The target is an antibiotic biosynthesis monooxygenase from Undibacterium.

Target sequence: MFASGYYMTAELRIKDETRVDETLAALLKLASITRTEPGCRLFMLHQDVIDKQHLFLWEGWDNESALATHLAAPHTQTYFALDLTEVLLNVGTAALL

Starting binder sequence: MTARELLERTERKFDEVRRRYREELGGSGSDEPAYYLIMDQLSQIEARLRRAARLTDDDDVRAALDAAEGRAERFSDEIERRRREQ

All structures and binding outcomes described here are computational predictions, not measurements.

## Step 1: R20Y/R48L

Binder Arg20 forms a salt bridge with target Glu64, and binder Arg48 rests against target Val91. With R20Y/R48L, the predicted grip on the target loosens sharply. The model finds no reliable placement for the variant. Tyrosine cannot supply the charge that pairs with Glu64, but either change could be responsible.

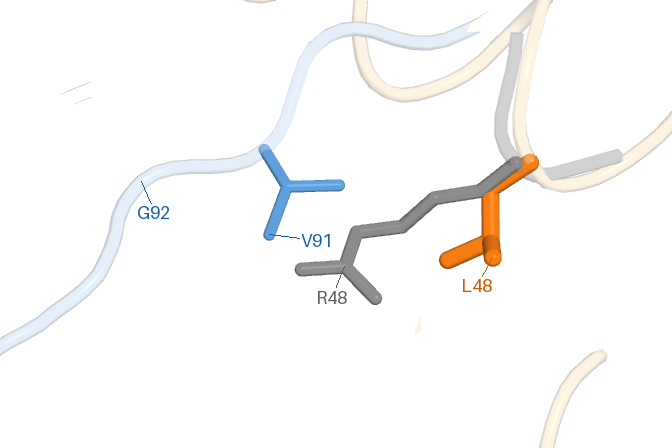
R48L near target Val91 and Gly92, with the old side chain gray, the new one orange and target residues blue. The close-ups each come from a single predicted structure, whose polar contacts are dashed; the text counts only contacts that most of the models share.

## Step 2: L37K/R48G

Binder Leu37 nestles against target Glu64, Leu67 and Ala68, while binder Arg48 meets target Val91. L37K/R48G may render the binder far less potent at binding than the current lead, still the starting design. No dependable complex emerges. Lysine may suit the largely nonpolar patch poorly, and glycine may weaken the binder's second helix.

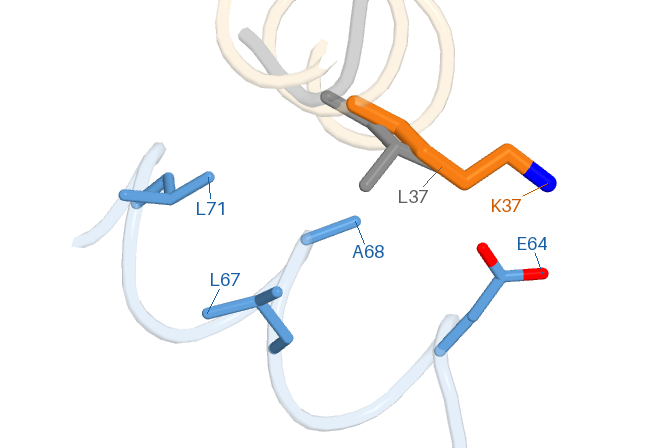
L37K beside target Glu64, Leu67, Ala68 and Leu71.

## Step 3: L37N/R50D

L37N/R50D replaces the same leucine along with binder Arg50, which only grazes target Val87. The predicted outcome for binding is a steep decline. The variant's position is uncertain. Asparagine is close to leucine in size but polar, so lost hydrophobic contact is a plausible cause, although the charge reversal at position 50 could contribute.

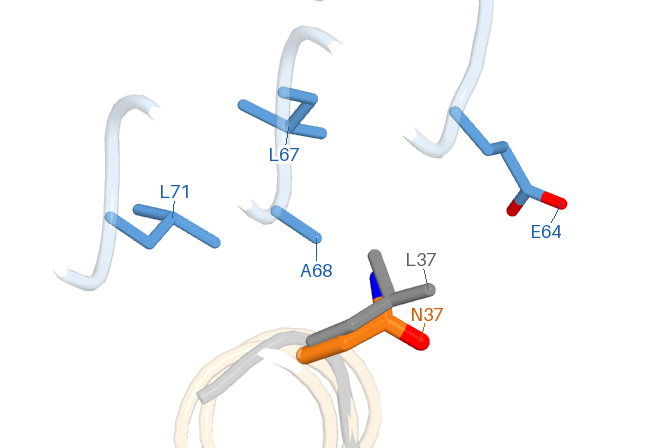
L37N with target Glu64, Leu67, Ala68 and Leu71.

## Step 4: L37A/Q44N

L37A/Q44N shortens both Leu37 and binder Gln44, which lies against target Met8 and Asn90 and hydrogen bonds to the backbone of target Gly92. The modelled grip weakens greatly. The binding arrangement is unresolved. Alanine may leave a gap against the target helix, and asparagine may fall short of Gly92.

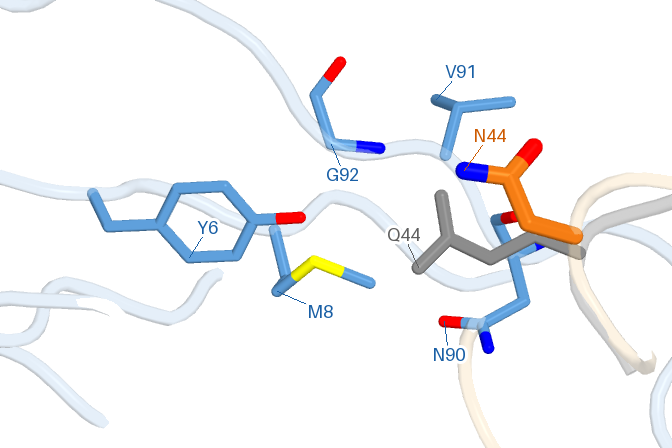
Q44N near target Tyr6, Met8, Asn90, Val91 and Gly92.

## Step 5: D40W/R51L

Binder Asp40 touches target Leu71 and hydrogen bonds to target Asn90. Binder Arg51 forms a salt bridge with target Glu11 and leans on target Leu89. D40W/R51L may make the binder less potent than the current lead. The model does not settle on a complex. Tryptophan could crowd the middle of the interface, and leucine cannot pair with Glu11.

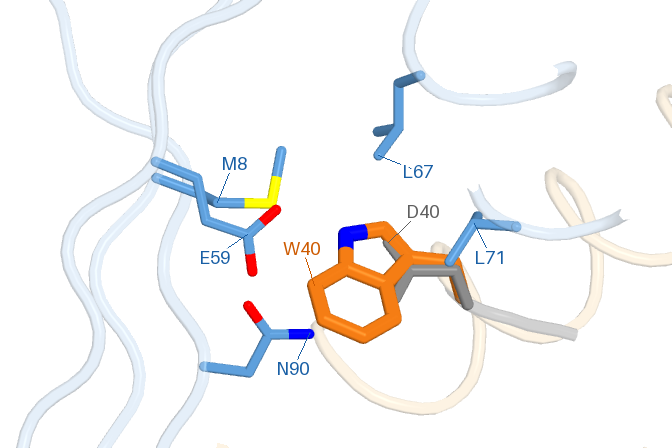
D40W among target Met8, Glu59, Leu67, Leu71 and Asn90.

## Step 6: L37S/Q44L

L37S/Q44L alters the binder residues that meet the target helix around Leu67 and the target strand around Gly92. The computed outcome is a large decline in binding. No trustworthy contacts can be assigned. Serine offers little nonpolar surface and the leucine side chain cannot hydrogen bond, so both sites may suffer.

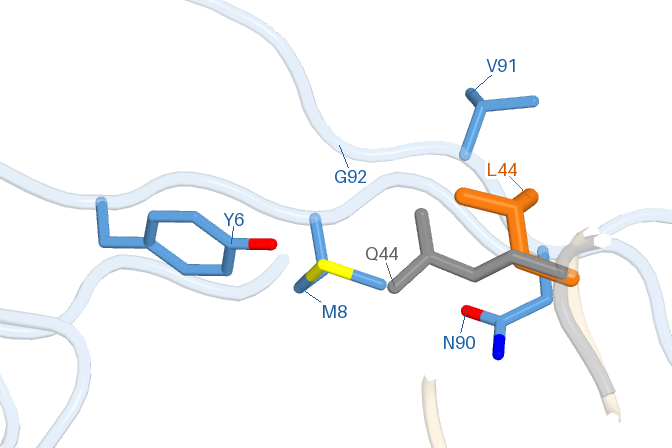
Q44L overlaid on the earlier design's pose, with target Tyr6, Met8, Asn90, Val91 and Gly92.

## Step 7: L37V/R51Y

L37V/R51Y exchanges Leu37, on the target helix, and Arg51, the partner of target Glu11. The variant's predicted hold slackens considerably. Its placement is unreliable. Valine is nonpolar but shorter than leucine and less suited to a helix, while tyrosine gives up the salt bridge; either could explain the loss.

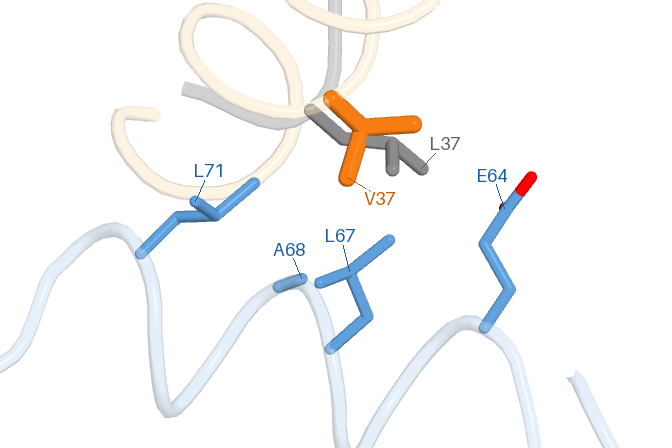
L37V facing target Glu64, Leu67, Ala68 and Leu71.

## Step 8: E32V/R48F

Binder Glu32 brushes target Ala72, and binder Arg48 lies against target Val91. E32V/R48F is predicted to leave the binder less potent than the current lead. Val32 keeps the glancing contact, but Phe48 makes no lasting contact with the target. A rigid ring may be unable to follow arginine's flexible chain to Val91, though its share of the decline is unknown.

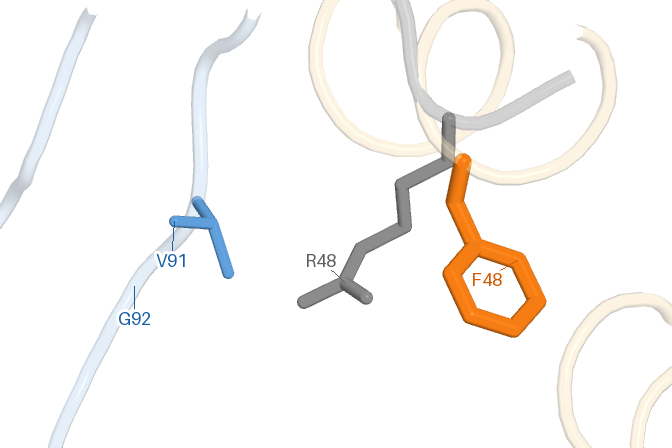
R48F near target Val91 and Gly92.

## Step 9: D40M/Q44R

D40M/Q44R replaces Asp40 and Gln44, which hydrogen bond to target Asn90 and Gly92, respectively. The expected outcome is essentially no change in binding, and the current lead stays. Met40 keeps the contact with target Leu71 but loses the hydrogen bond. Arg44 gives up target Met8 and Gly92, lies along target Asn90 and Val91, and bonds to both the side chain and backbone of Asn90. Binder Arg48 loses Val91. The new bonds may offset these losses.

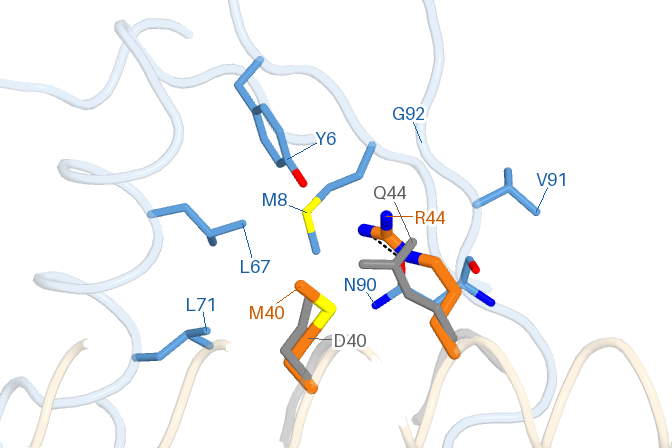
D40M/Q44R with target Tyr6, Met8, Leu67, Leu71, Asn90, Val91 and Gly92.

## Step 10: R20K/E32Y

R20K/E32Y changes the arginine paired with target Glu64 and the glutamate that skims target Ala72. The predicted grip loosens. Neither new residue stays in contact with the target. Lysine keeps the charge but may lack the reach for Glu64; the tyrosine could also account for the decline.

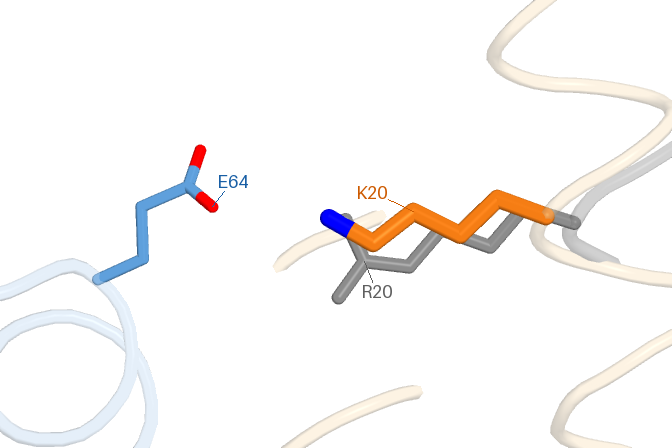
R20K and target Glu64.

## Step 11: E32K/A47S

Binder Glu32 sits at the fringe near target Ala72, and binder Ala47 touches target Leu89. E32K/A47S may render the binder far more potent at binding, and the variant becomes the current lead. Lys32 still only brushes Ala72. Ser47 retains Leu89 and adds a hydrogen bond to the backbone of target Asn90. A small hydroxyl satisfying an exposed strand backbone is a likely explanation, but the charge reversal at position 32 may also help.

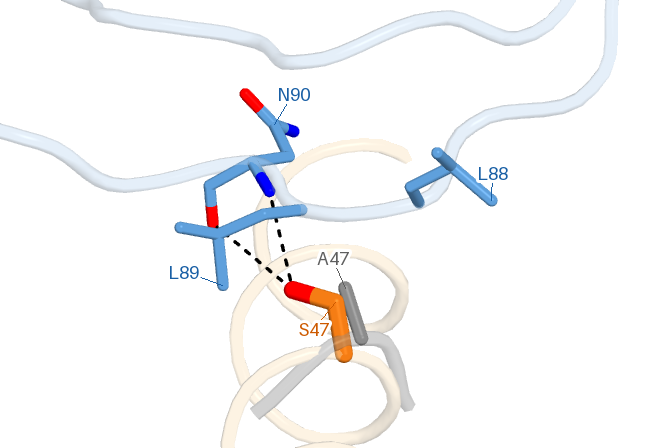
A47S beside target Leu88, Leu89 and Asn90.

## Step 12: D40S/R51V

In the new lead, D40S/R51V replaces Asp40, which meets target Leu71 and Asn90, and Arg51, which meets target Glu11 and Leu89. The predicted result is a major decline in binding. Ser40 hydrogen bonds to Asn90 through side chain and backbone but loses Leu71. Val51 loses the salt bridge and scarcely reaches Leu89, and binder Arg48 leaves target Val91.

Elsewhere, binder Ser43 gains contact with Asn90, and binder Gln44 and Arg50 bond to target Tyr6 and the target Leu88 backbone, respectively. These additions apparently cannot replace the lost packing and charge pairing.

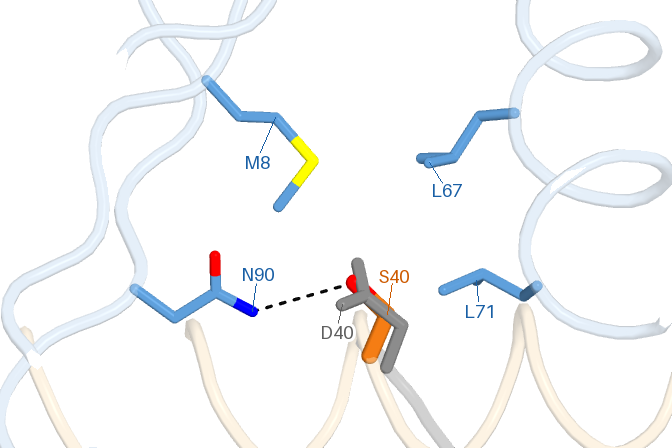
D40S with target Met8, Leu67, Leu71 and Asn90.

## Step 13: R20K/Q41E

R20K/Q41E changes two partners of target Glu64: Arg20 forms a salt bridge with it, and binder Gln41 a hydrogen bond. The modelled grip neither tightens nor loosens appreciably, and the lead is retained. Lys20 makes no stable contact, and Glu41 puts a negative charge near Glu64. The contacts do not explain this tolerance, which suggests that the Arg20 salt bridge is dispensable here.

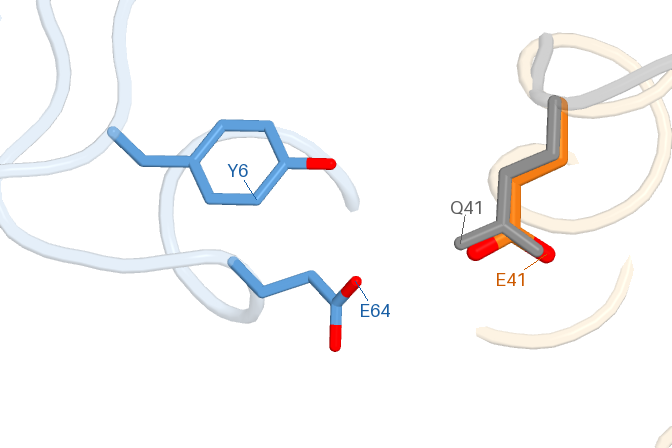
Q41E near target Tyr6 and Glu64.

## Step 14: L37R/S43L

Binder Leu37 covers target Glu64, Leu67 and Ala68, whereas binder Ser43 lightly touches target Val87 and Asn90. L37R/S43L is expected to make the binder much less potent than the current lead. Leu43 sits more fully against its neighbours and binder Gln44 bonds to target Tyr6, but Arg37 only skims Ala68. Binder Arg20 and Pro33 also lose target Glu64 and Ala72, respectively, suggesting that Leu37 helps seat this end of the binder.

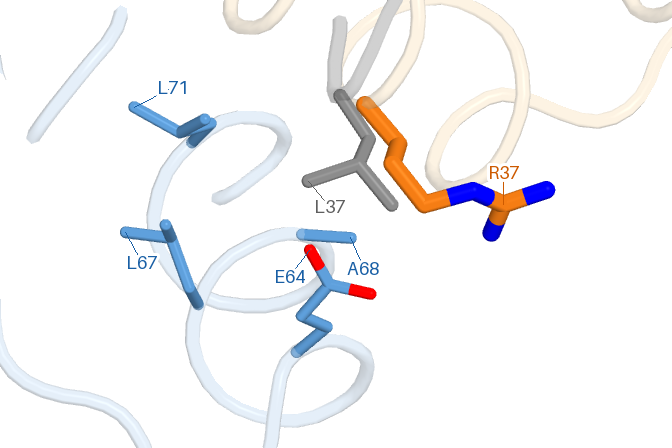
L37R beside target Glu64, Leu67, Ala68 and Leu71.

## Step 15: Q44E/I45V

Binder Gln44 now touches target Met8, Asn90 and Val91 and bonds to the Gly92 backbone; binder Ile45 has no persistent target contact. With Q44E/I45V, the predicted outcome is an improvement, and both changes enter the current lead. Glu44 keeps these contacts except Met8, Val45 stays off the target, and the backbone of binder Asp40 gains a hydrogen bond to Asn90. Glutamate preserves glutamine's reach and may accept the Gly92 bond more strongly, although an indirect effect of Val45 remains possible.

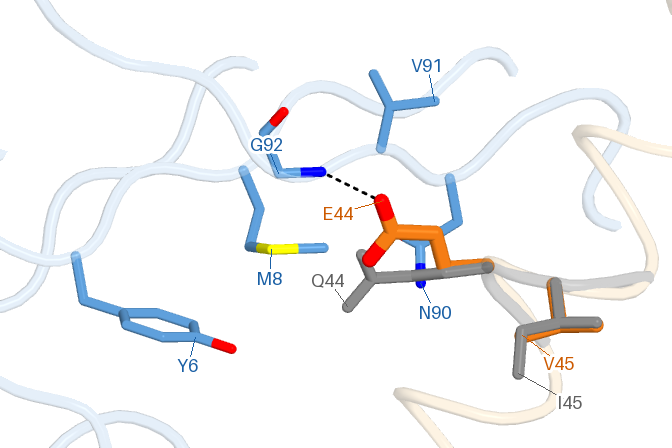
Q44E/I45V with target Tyr6, Met8, Asn90, Val91 and Gly92.

## Step 16: Q41A/E44L

Q41A/E44L replaces Gln41 and Glu44, which hydrogen bond to target Glu64 and the target Gly92 backbone, respectively. The computed grip loosens markedly. The model cannot place the variant with confidence. Neither new side chain can hydrogen bond, and since step 13 tolerates a change at position 41, the loss at 44 may matter more.

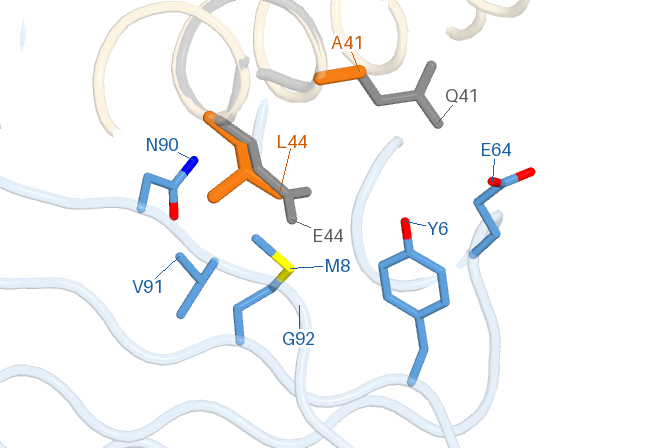
Q41A/E44L overlaid on the earlier design's pose, with target Tyr6, Met8, Glu64, Asn90, Val91 and Gly92.

## Step 17: L37R/D40S

L37R/D40S changes Leu37, which meets target Glu64, Leu67 and Ala68, and Asp40, which touches target Leu71 and bonds to target Asn90. The pair may leave the binder far less potent than the current lead. No credible complex results. Steps 12 and 14 suggest that both changes strip contact from the same target helix.

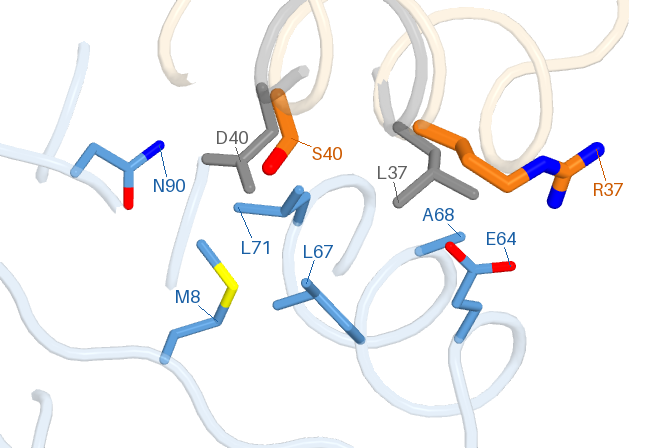
L37R/D40S among target Met8, Glu64, Leu67, Ala68, Leu71 and Asn90.

## Step 18: L37V/R51G

L37V/R51G shrinks Leu37, on the target helix, and Arg51, which engages target Glu11 and Leu89. The predicted outcome is a large decline in binding. Val37 keeps target Glu64 and Ala68 but misses Leu67, and Gly51 has no steady contact. Binder Pro33 and Gln41 lose target Ala72 and Glu64, respectively. Binder Ser47 gains packing against target Asn90 and binder Arg50 bonds to the target Leu88 backbone, but this seems insufficient when both ends of the interface weaken.

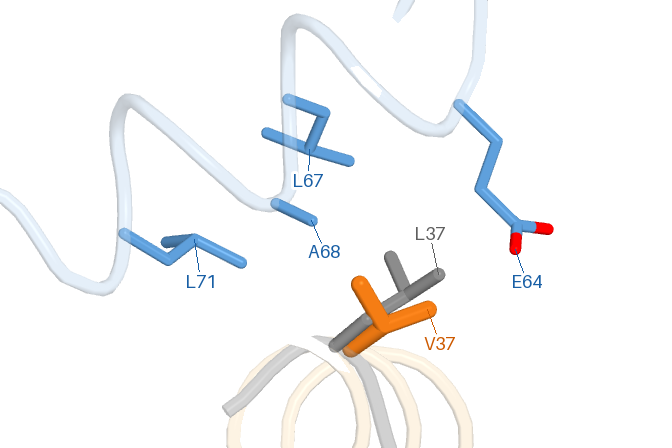
L37V against target Glu64, Leu67, Ala68 and Leu71.

## Final design and the target's preferences

The best design is the lead from step 15, carrying E32K/Q44E/I45V/A47S. It is predicted to bind far better than the start, with a confidently modelled interface.

Final binder sequence: MTARELLERTERKFDEVRRRYREELGGSGSDKPAYYLIMDQLSEVESRLRRAARLTDDDDVRAALDAAEGRAERFSDEIERRRREQ

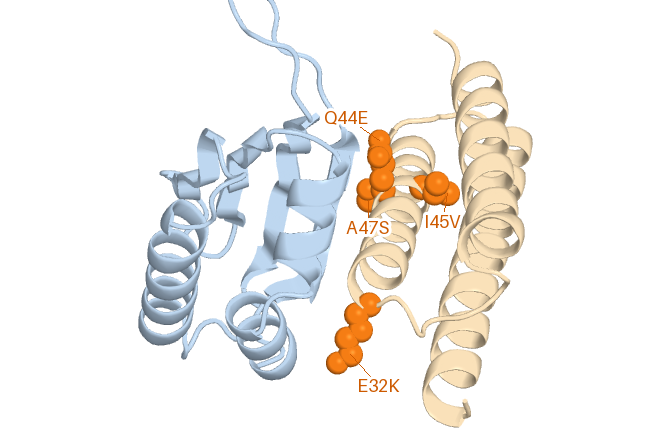
The whole final complex, with the target pale blue, the binder pale orange and side chains that differ from the start as orange spheres.

The predictions favor a binder helix that spans the target's helical patch and neighbouring strand, with the caveat that every change was tested in a pair. On the helical side, they favor leucine at binder position 37, against target Leu67 and Ala68; every variant with a smaller, polar or charged residue there fares far worse. Binder Pro33 and Tyr36, never varied, extend this surface over target Ala68, Leu71, Ala72 and Gln77. Position 40 appears to need contact with Leu71 without great bulk, as aspartate or methionine provides.

Along the strand, the predictions favor hydrogen bonds to target Asn90 and Gly92: a long polar side chain at binder position 44, with glutamate in the best design, and serine at 47, accompanied by lysine at the peripheral position 32. Arginine is favored at 51, pairing with target Glu11 and covering Leu89, and more tentatively at 48. Binder positions 20 and 41 appear more forgiving. The changes to avoid are replacing Leu37 or Arg51, placing leucine at 44, and trading established packing for extra hydrogen bonds.